Target, the quinol monooxygenase YgiN from Negativicutes: MNGIALEQKDKGVGKVVYMHRYEVIPEKLAKYQKLATQEARRAVNEDDGVLGMFVTAEHDAPNVIHTMEIYRDREAFEKYQASEACQTYMMEVMPMFSMTHMVENMPGNIVLSDKGIHKRLVTKD

Starting binder, a nanobody (VHH): DVQLVESGGGVVQPGGSLRLSCVASGYTFSDDPVGWYRQAPGKEREKVAHILGKWFKYYADSAKGRFTISRDESKNTVYLQMNSLRPEDTAAYYCRAFDSRTRADYWGQGTLVTVSS

This is the structural model for those sequences.
Amino acid sequence: MNGIALEQKDKGVGKVVYMHRYEVIPEKLAKYQKLATQEARRAVNEDDGVLGMFVTAEHDAPNVIHTMEIYRDREAFEKYQASEACQTYMMEVMPMFSMTHMVENMPGNIVLSDKGIHKRLVTKD
Amino acid sequence: DVQLVESGGGVVQPGGSLRLSCVASGYTFSDDPVGWYRQAPGKEREKVAHILGKWFKYYADSAKGRFTISRDESKNTVYLQMNSLRPEDTAAYYCRAFDSRTRADYWGQGTLVTVSS
């Protein structure tokens, strides 16, 4: 047996993580990145229950995108997903996803640690 | 074993309607990504509609306003309601799903839709 056990205070209380993998049509990657950056920044800054949104590309295949979305709880996740902002954003970016591979969703993970990166990082235009 | 089985295709006159069904066995759709694709003779397969999670539906421009994708969790079924059908909608229609648990990508065998007078 691994000997790994979750601490009692982690019993379904706390932050939740949703992860996705999808492929963007290469010719649309620059536009996708601009839209994804705008929405990720807006959501984290403006939507109370959205704690983090990380949009990454595979090093050797930059059109293969992995995202990590961190929410205060499941209620916050569902509220963001239903929001007009999220719906508008998704309607714009979903046509950019490749037809050759489906979107992969890996929802429902529990955050074990949230140290390391702070929200104060500011990128110069 | 996992199977996606499409049904509801057939011959219909222009302006008519059909409802396609995709029933999964050995696998439960839940909120997994599901799409409808079509392939006309001599053409490449193309996306028609997708449903992602509970909230997001996407339609190709050729389908917007005429087609509706939906899922019925109680029947483990995804539908494509096709209205105002045109001859250019004639194709084999395929269901595709991503199984988030096993990370498998499943295709159905297709159902034929013919729109002609």

The site combined a helical stretch of the target, from Gln81 to Pro95, with a segment of loop and strand from Met99 to Met106. It was rich in methionine, with polar and acidic side chains among the hydrophobic ones. In the starting design, the binder's CDR2 covered the helical part, while CDR1 and CDR3 met the loop and strand. Both chains are numbered sequentially, without an antibody numbering scheme.

All structures and binding outcomes here were computed, and none was measured. Each trial was compared with the template, meaning the best design up to that point.

## Trial 1: Tyr58 to Arg

When Tyr58 to Arg was modeled, the complex with the target was strongly destabilized. In the template, this CDR2 tyrosine lay against the target's Pro95, a pairing that suits a flat aromatic ring. The variant could not be placed reliably on the target, so its contacts were unknown. A flexible, charged arginine was probably a poor substitute on this nonpolar surface. The edit was dropped.

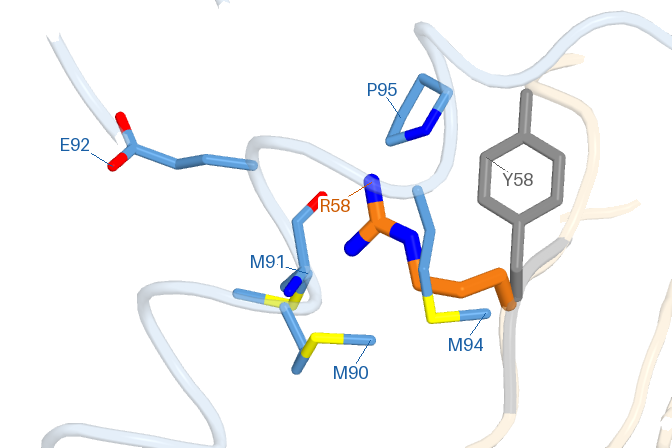
Tyr58 to Arg, laid onto the template's pose, with the old side chain in gray, the new one in orange, and target residues including Met94 and Pro95 in blue. These views use one predicted model apiece and draw its polar contacts as dashes; a bond that most other predictions lack is treated as absent in the text.

## Trial 2: Tyr58 to Phe and Arg96 to Trp

With Tyr58 to Phe and Arg96 to Trp both present, the binder's predicted hold loosened sharply. Arg96, in CDR3, had hydrogen-bonded to the backbone of the target's Thr100 and rested against Met102. Tryptophan could hardly copy that reach and geometry, while phenylalanine kept the ring at position 58 but lacked its hydroxyl. No dependable pose emerged, and the loss could not be assigned to either edit. Neither was kept.

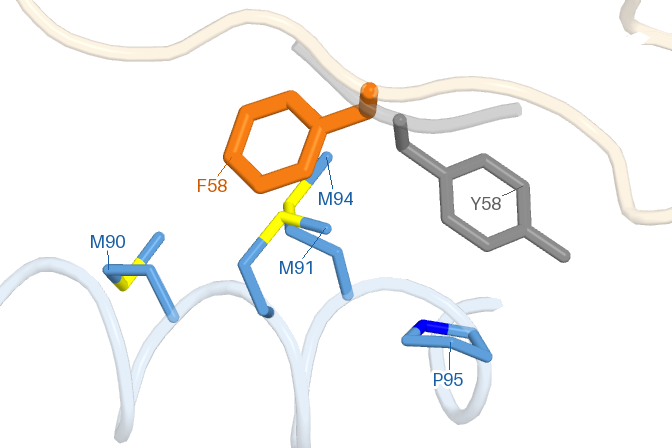
Tyr58 to Phe, shown with the target's Met90, Met91, Met94 and Pro95.

## Trial 3: Tyr58 to Phe and Phe98 to Tyr

The takeaway for Tyr58 to Phe with Phe98 to Tyr was that predicted binding deteriorated badly. Phe98, in CDR3, had sat against the target's Met102 and Glu104, where an added hydroxyl might have lacked room or a partner. Again, the binder's placement was uncertain. Tyr58 to Phe was common to this trial and the previous one, which cast suspicion on it, but it was never tested alone. The template stayed as it was.

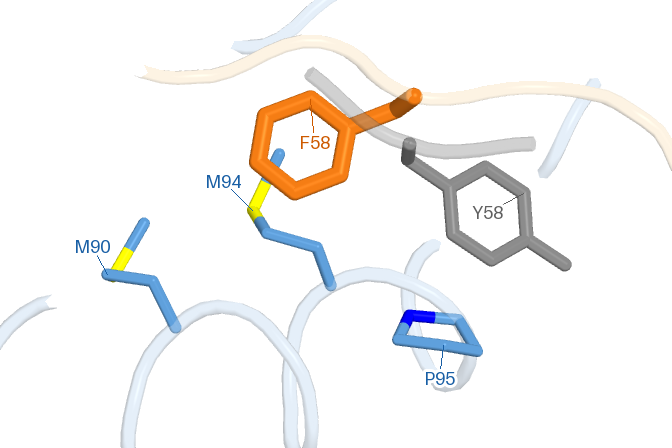
Tyr58 to Phe, shown with the target's Met90, Met94 and Pro95.

## Trial 4: Ser30 to Gly and Phe56 to His

For Ser30 to Gly with Phe56 to His, predicted binding went up. Position 30, in CDR1, made no lasting contact with the target before or after. Phe56, in CDR2, had nestled among the target's Gln81, Cys86, Gln87, Met90 and Met94. Histidine gave up Cys86 but stayed against the methionines and added hydrogen bonds to both glutamines, as a polar ring can in a partly polar pocket.

Elsewhere, the binder's Asp31 formed a salt bridge with the target's Arg74, its Pro33 reached Met102, and its Trp55 reached Phe77. Histidine offered the more direct explanation, but glycine might have let CDR1 settle differently, and the two were not separated. Both edits entered the template.

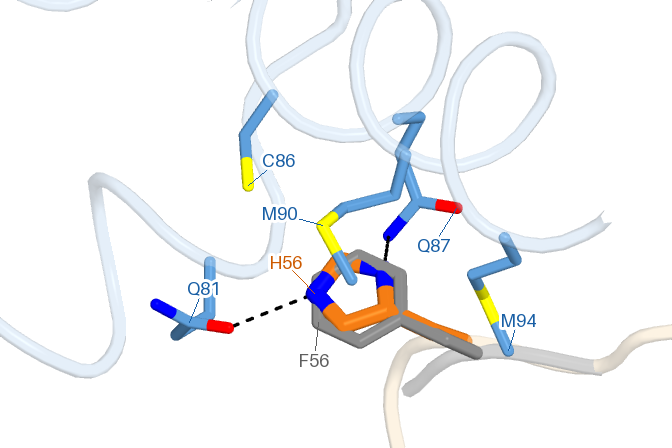
Phe56 to His, shown with the target's Gln81, Cys86, Gln87, Met90 and Met94.

## Trial 5: Asp32 to Thr and Tyr58 to Ile

Modeling Asp32 to Thr together with Tyr58 to Ile left the complex much less stable. Asp32, in CDR1, had only grazed the target's Asn105, whereas Tyr58 now covered both Met94 and Pro95. The variant found no trustworthy pose. Branched isoleucine may have been unable to replace the broad ring, though removing the aspartate could also have disturbed CDR1. Both edits were discarded.

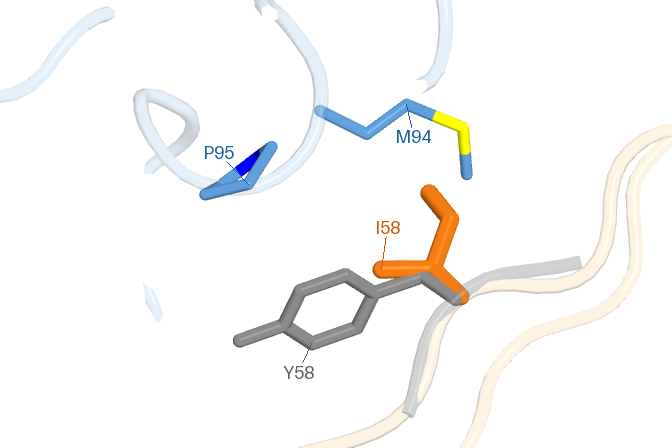
Tyr58 to Ile, laid onto the template's pose beside the target's Met94 and Pro95.

## Trial 6: Asp105 to Arg

Once Asp105 to Arg was in place, the binder's predicted hold tightened. This CDR3 aspartate had made no consistent contact, but arginine formed a salt bridge with the target's Glu104. Replacing a short acid with a long, positive side chain likely made better use of that negative charge. The target's Met102 also changed partners, losing the binder's Pro33 and gaining its Phe98. The edit was carried forward.

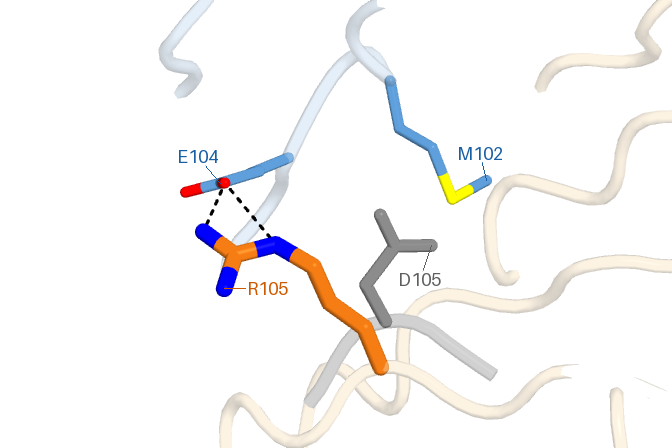
Asp105 to Arg, shown with the target's Met102 and Glu104.

## Trial 7: Pro33 to Glu

Pro33 to Glu improved binding in the prediction. The CDR1 proline had leaned on the target's Val103 and Asn105. Glutamate instead lay along Met102 and hydrogen-bonded to the backbone of Val103, something a proline side chain cannot do.

The interface shifted around it. The binder's Asp31 gained contact with the target's Phe77 and a hydrogen bond from its own backbone to Asn105, while His56 met Cys86. The binder's Lys54 was no longer close to the like-charged Arg74 of the target. These changes apparently outweighed the contacts lost from the binder's Lys47 to Met99 and from its Ser100 to the target's Asn105. This variant became the template.

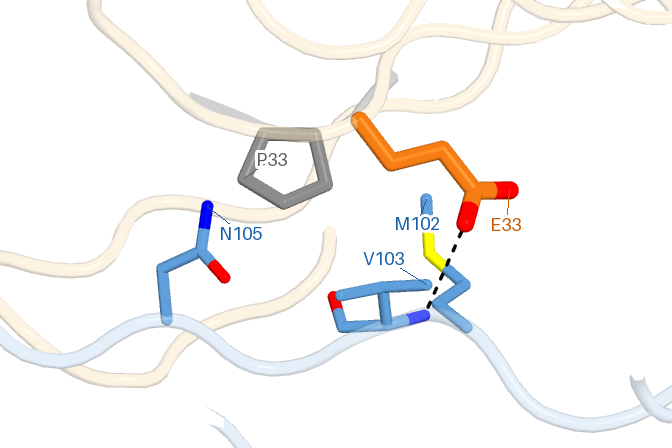
Pro33 to Glu, shown with the target's Met102, Val103 and Asn105.

## Trial 8: Thr102 to Arg

With Thr102 to Arg, predicted binding stayed about where it was. Neither side chain at this CDR3 position engaged the target steadily, so the added charge seemed to have no partner. The binder's Ser100 regained the target's Asn105, while its Asp31 slipped off Phe77. The template kept threonine.

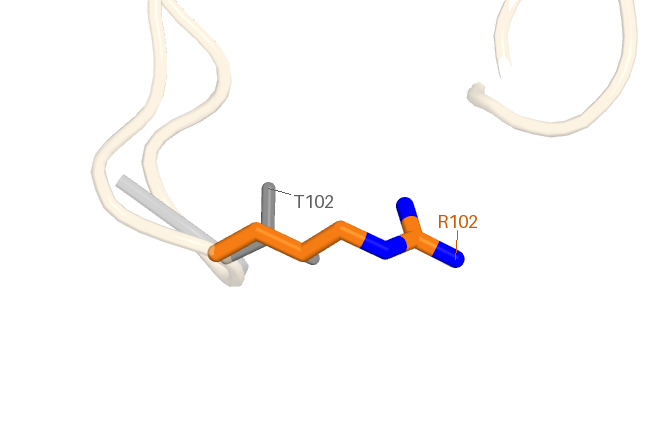
Thr102 to Arg, with no target residue close enough to be drawn.

## Trial 9: Lys57 to Thr

When Lys57 to Thr was modeled, the complex was essentially unaffected. Both residues merely brushed the target's Met94, suggesting that this CDR2 side chain contributed little despite its place between His56 and Tyr58. The binder's Asp31 again lost the target's Phe77 at no evident cost. The edit was not adopted.

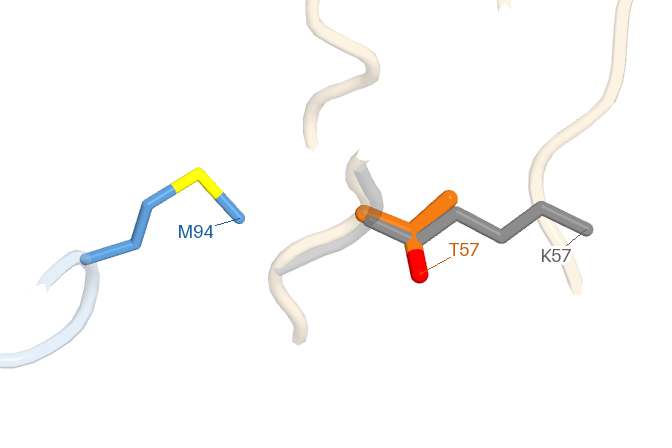
Lys57 to Thr, shown with the target's Met94.

## Trial 10: Leu52 to Ser

With Leu52 to Ser present, the predicted grip on the target loosened greatly. Leu52, in CDR2, had made a hydrophobic contact with the target's Val103. The variant had no reliable placement, but small, polar serine would plausibly have left a gap against the valine. Leucine was retained.

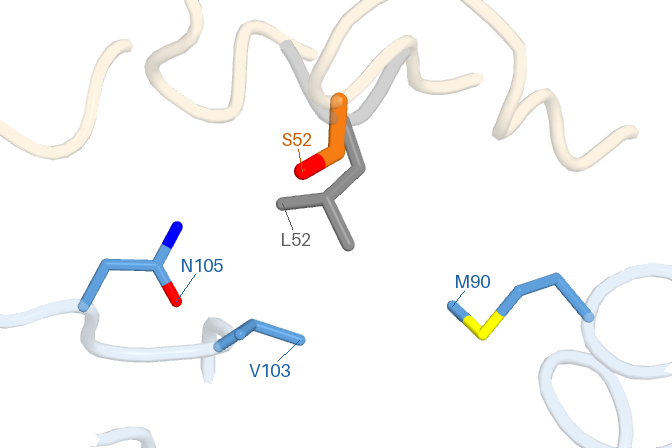
Leu52 to Ser, laid onto the template's pose with the target's Met90, Val103 and Asn105.

## Trial 11: Leu52 to Ile

The takeaway for Leu52 to Ile was that predicted binding held steady. Isoleucine preserved the contact with the target's Val103. Read alongside the serine result, this suggested that the position needed hydrophobic bulk but tolerated different branching. With no clear gain, the template was unchanged.

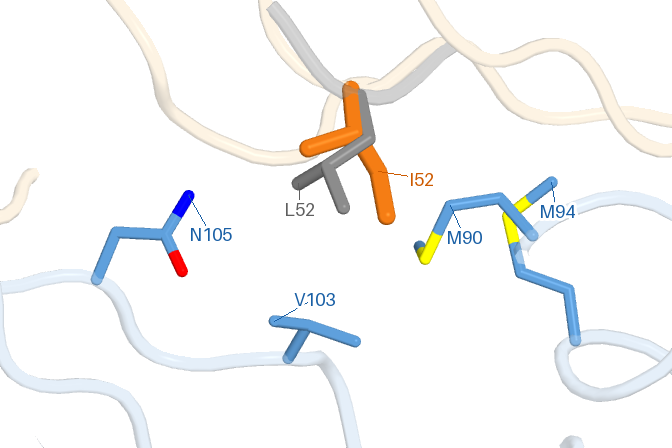
Leu52 to Ile, shown with the target's Met90, Met94, Val103 and Asn105.

## Trial 12: Asp31 to Pro

For Asp31 to Pro, predicted binding fell steeply. Proline kept the backbone hydrogen bond to the target's Asn105 and rested against that residue, but it gave up the salt bridge with Arg74 and the contact with Phe77. CDR2 suffered too, as the binder's His50 left the target's Met94 and its His56 no longer pressed against Cys86 and Gln87. Because the Phe77 contact had been lost harmlessly before, the missing charge pair or a stiffened CDR1 was the likelier cause. The edit was dropped.

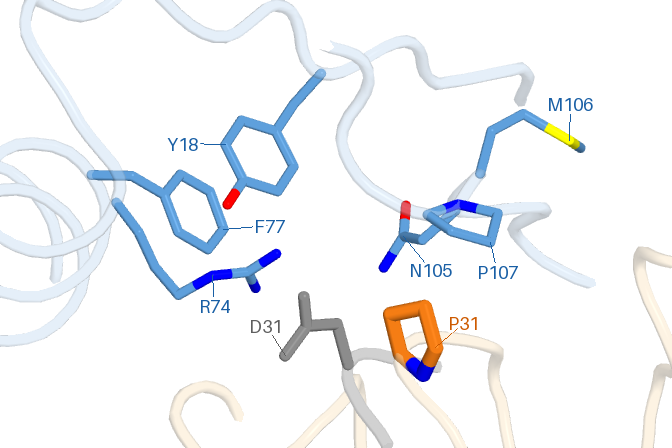
Asp31 to Pro, shown with target residues including Arg74, Phe77 and Asn105.

## Trial 13: Phe98 to Glu

When Phe98 to Glu was modeled, the complex was markedly destabilized. The ring had lain against the target's Met102 and Glu104, whereas glutamate only skimmed these and Val103. The edit removed hydrophobic surface and put an acid near another acid, and either could have hurt. The target's Val103 also lost its hydrogen bond with the binder's Glu33 and its contact with Leu52. The binder's Asp31 traded the target's Phe77 for a hydrogen bond to Tyr18, which evidently did not compensate. Phenylalanine stayed.

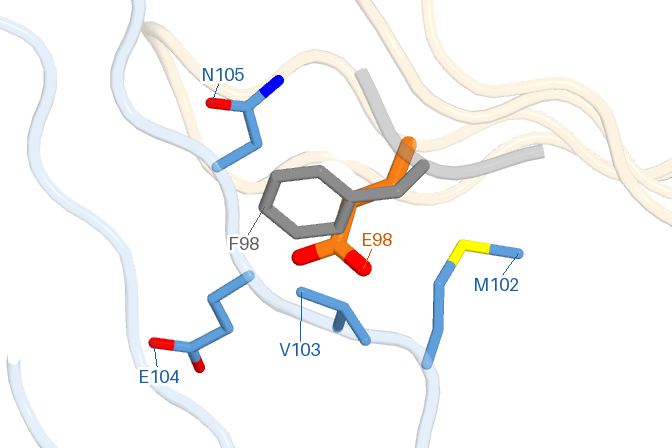
Phe98 to Glu, shown with the target's Met102, Val103, Glu104 and Asn105.

## Trial 14: Trp55 to Tyr

With Trp55 to Tyr in place, the binder's predicted hold loosened. This CDR2 tryptophan had spanned the target's Phe77, Glu78, Gln81 and Ala82, while its backbone hydrogen-bonded to Gln87. Tyrosine touched Gln81, Ala82 and Gln87 but lost Phe77, Glu78 and the hydrogen bond, probably because the smaller ring covered less of the helix. The target's Glu78 gained a salt bridge with the binder's Lys54, but also came close to the like-charged Asp31. The template kept tryptophan.

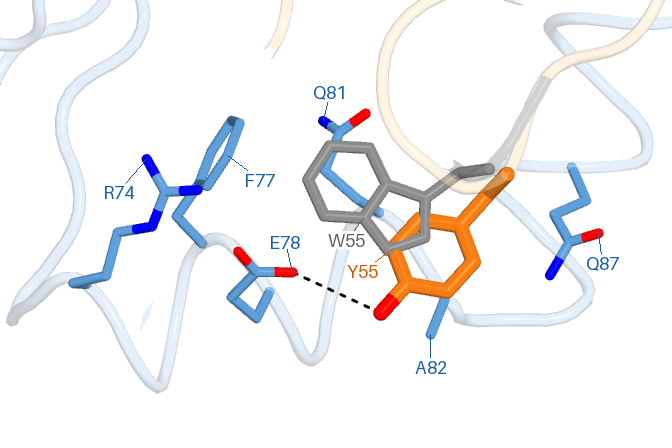
Trp55 to Tyr, shown with target residues including Phe77, Glu78, Gln81, Ala82 and Gln87.

## Trial 15: His56 to Ile

His56 to Ile made predicted binding far worse. Isoleucine still met the target's Gln81, Cys86 and Met90, but it lost the hydrogen bond to Gln81 and the contacts with Gln87 and Met94. The binder's His50, Leu52 and Trp55 also came away from Met94, Val103 and Phe77, respectively. New contacts by the binder's Lys47 and Ser100, and a salt bridge from its Lys54 to the target's Glu78, did not make up for this. The pocket appeared to prefer a flat ring that could also hydrogen-bond. The edit was not kept.

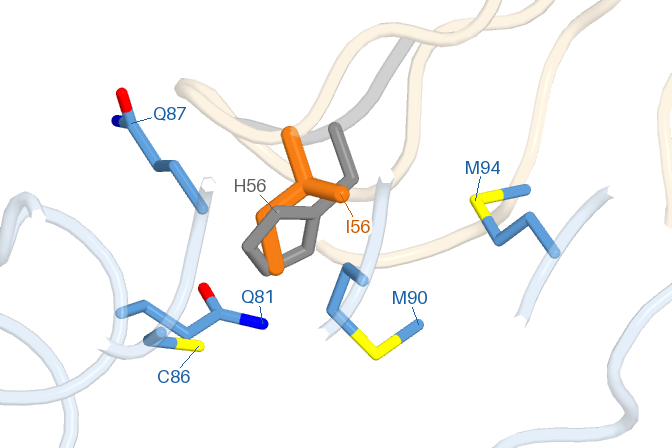
His56 to Ile, shown with the target's Gln81, Cys86, Gln87, Met90 and Met94.

## The resulting design

The best design was the template from trial 7, carrying Ser30 to Gly, Pro33 to Glu, Phe56 to His and Asp105 to Arg. It was predicted to bind far better than the starting nanobody, and its interface was modeled with confidence.

Final sequence: DVQLVESGGGVVQPGGSLRLSCVASGYTFGDDEVGWYRQAPGKEREKVAHILGKWHKYYADSAKGRFTISRDESKNTVYLQMNSLRPEDTAAYYCRAFDSRTRARYWGQGTLVTVSS

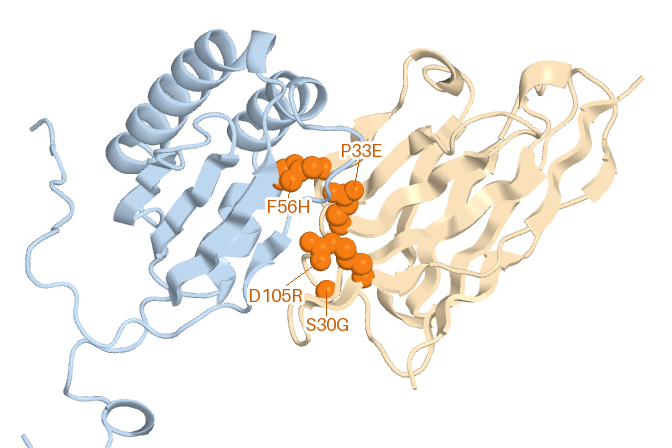
The whole final complex, with the target in pale blue, the binder in pale orange, and side chains that differ from the start as orange spheres.

## What this target wants

On the helical side, the predictions favored rings in the binder's CDR2: tryptophan at 55 across the target's Phe77 to Ala82, histidine at 56 among its glutamines and methionines, and tyrosine at 58 over Met94 and Pro95. Every variant lacking Tyr58 fared badly, although only arginine was tested alone. Along the loop and strand, they favored leucine or isoleucine at binder position 52 against the target's Val103, and phenylalanine at 98 against its Met102.

Around this core, the predictions favored polar groups with specific partners. The binder's Asp31 paired with the target's Arg74, its Glu33 with the backbone of Val103, and its Arg103 and Arg105 with Glu104. The edits at binder positions 57 and 102, which had little or no contact, made little difference. The changes to avoid, on these predictions, were shrinking or removing the CDR2 rings, putting a small polar residue at 52, replacing Asp31 with proline, and substituting an acid for Phe98 beside the target's Glu104.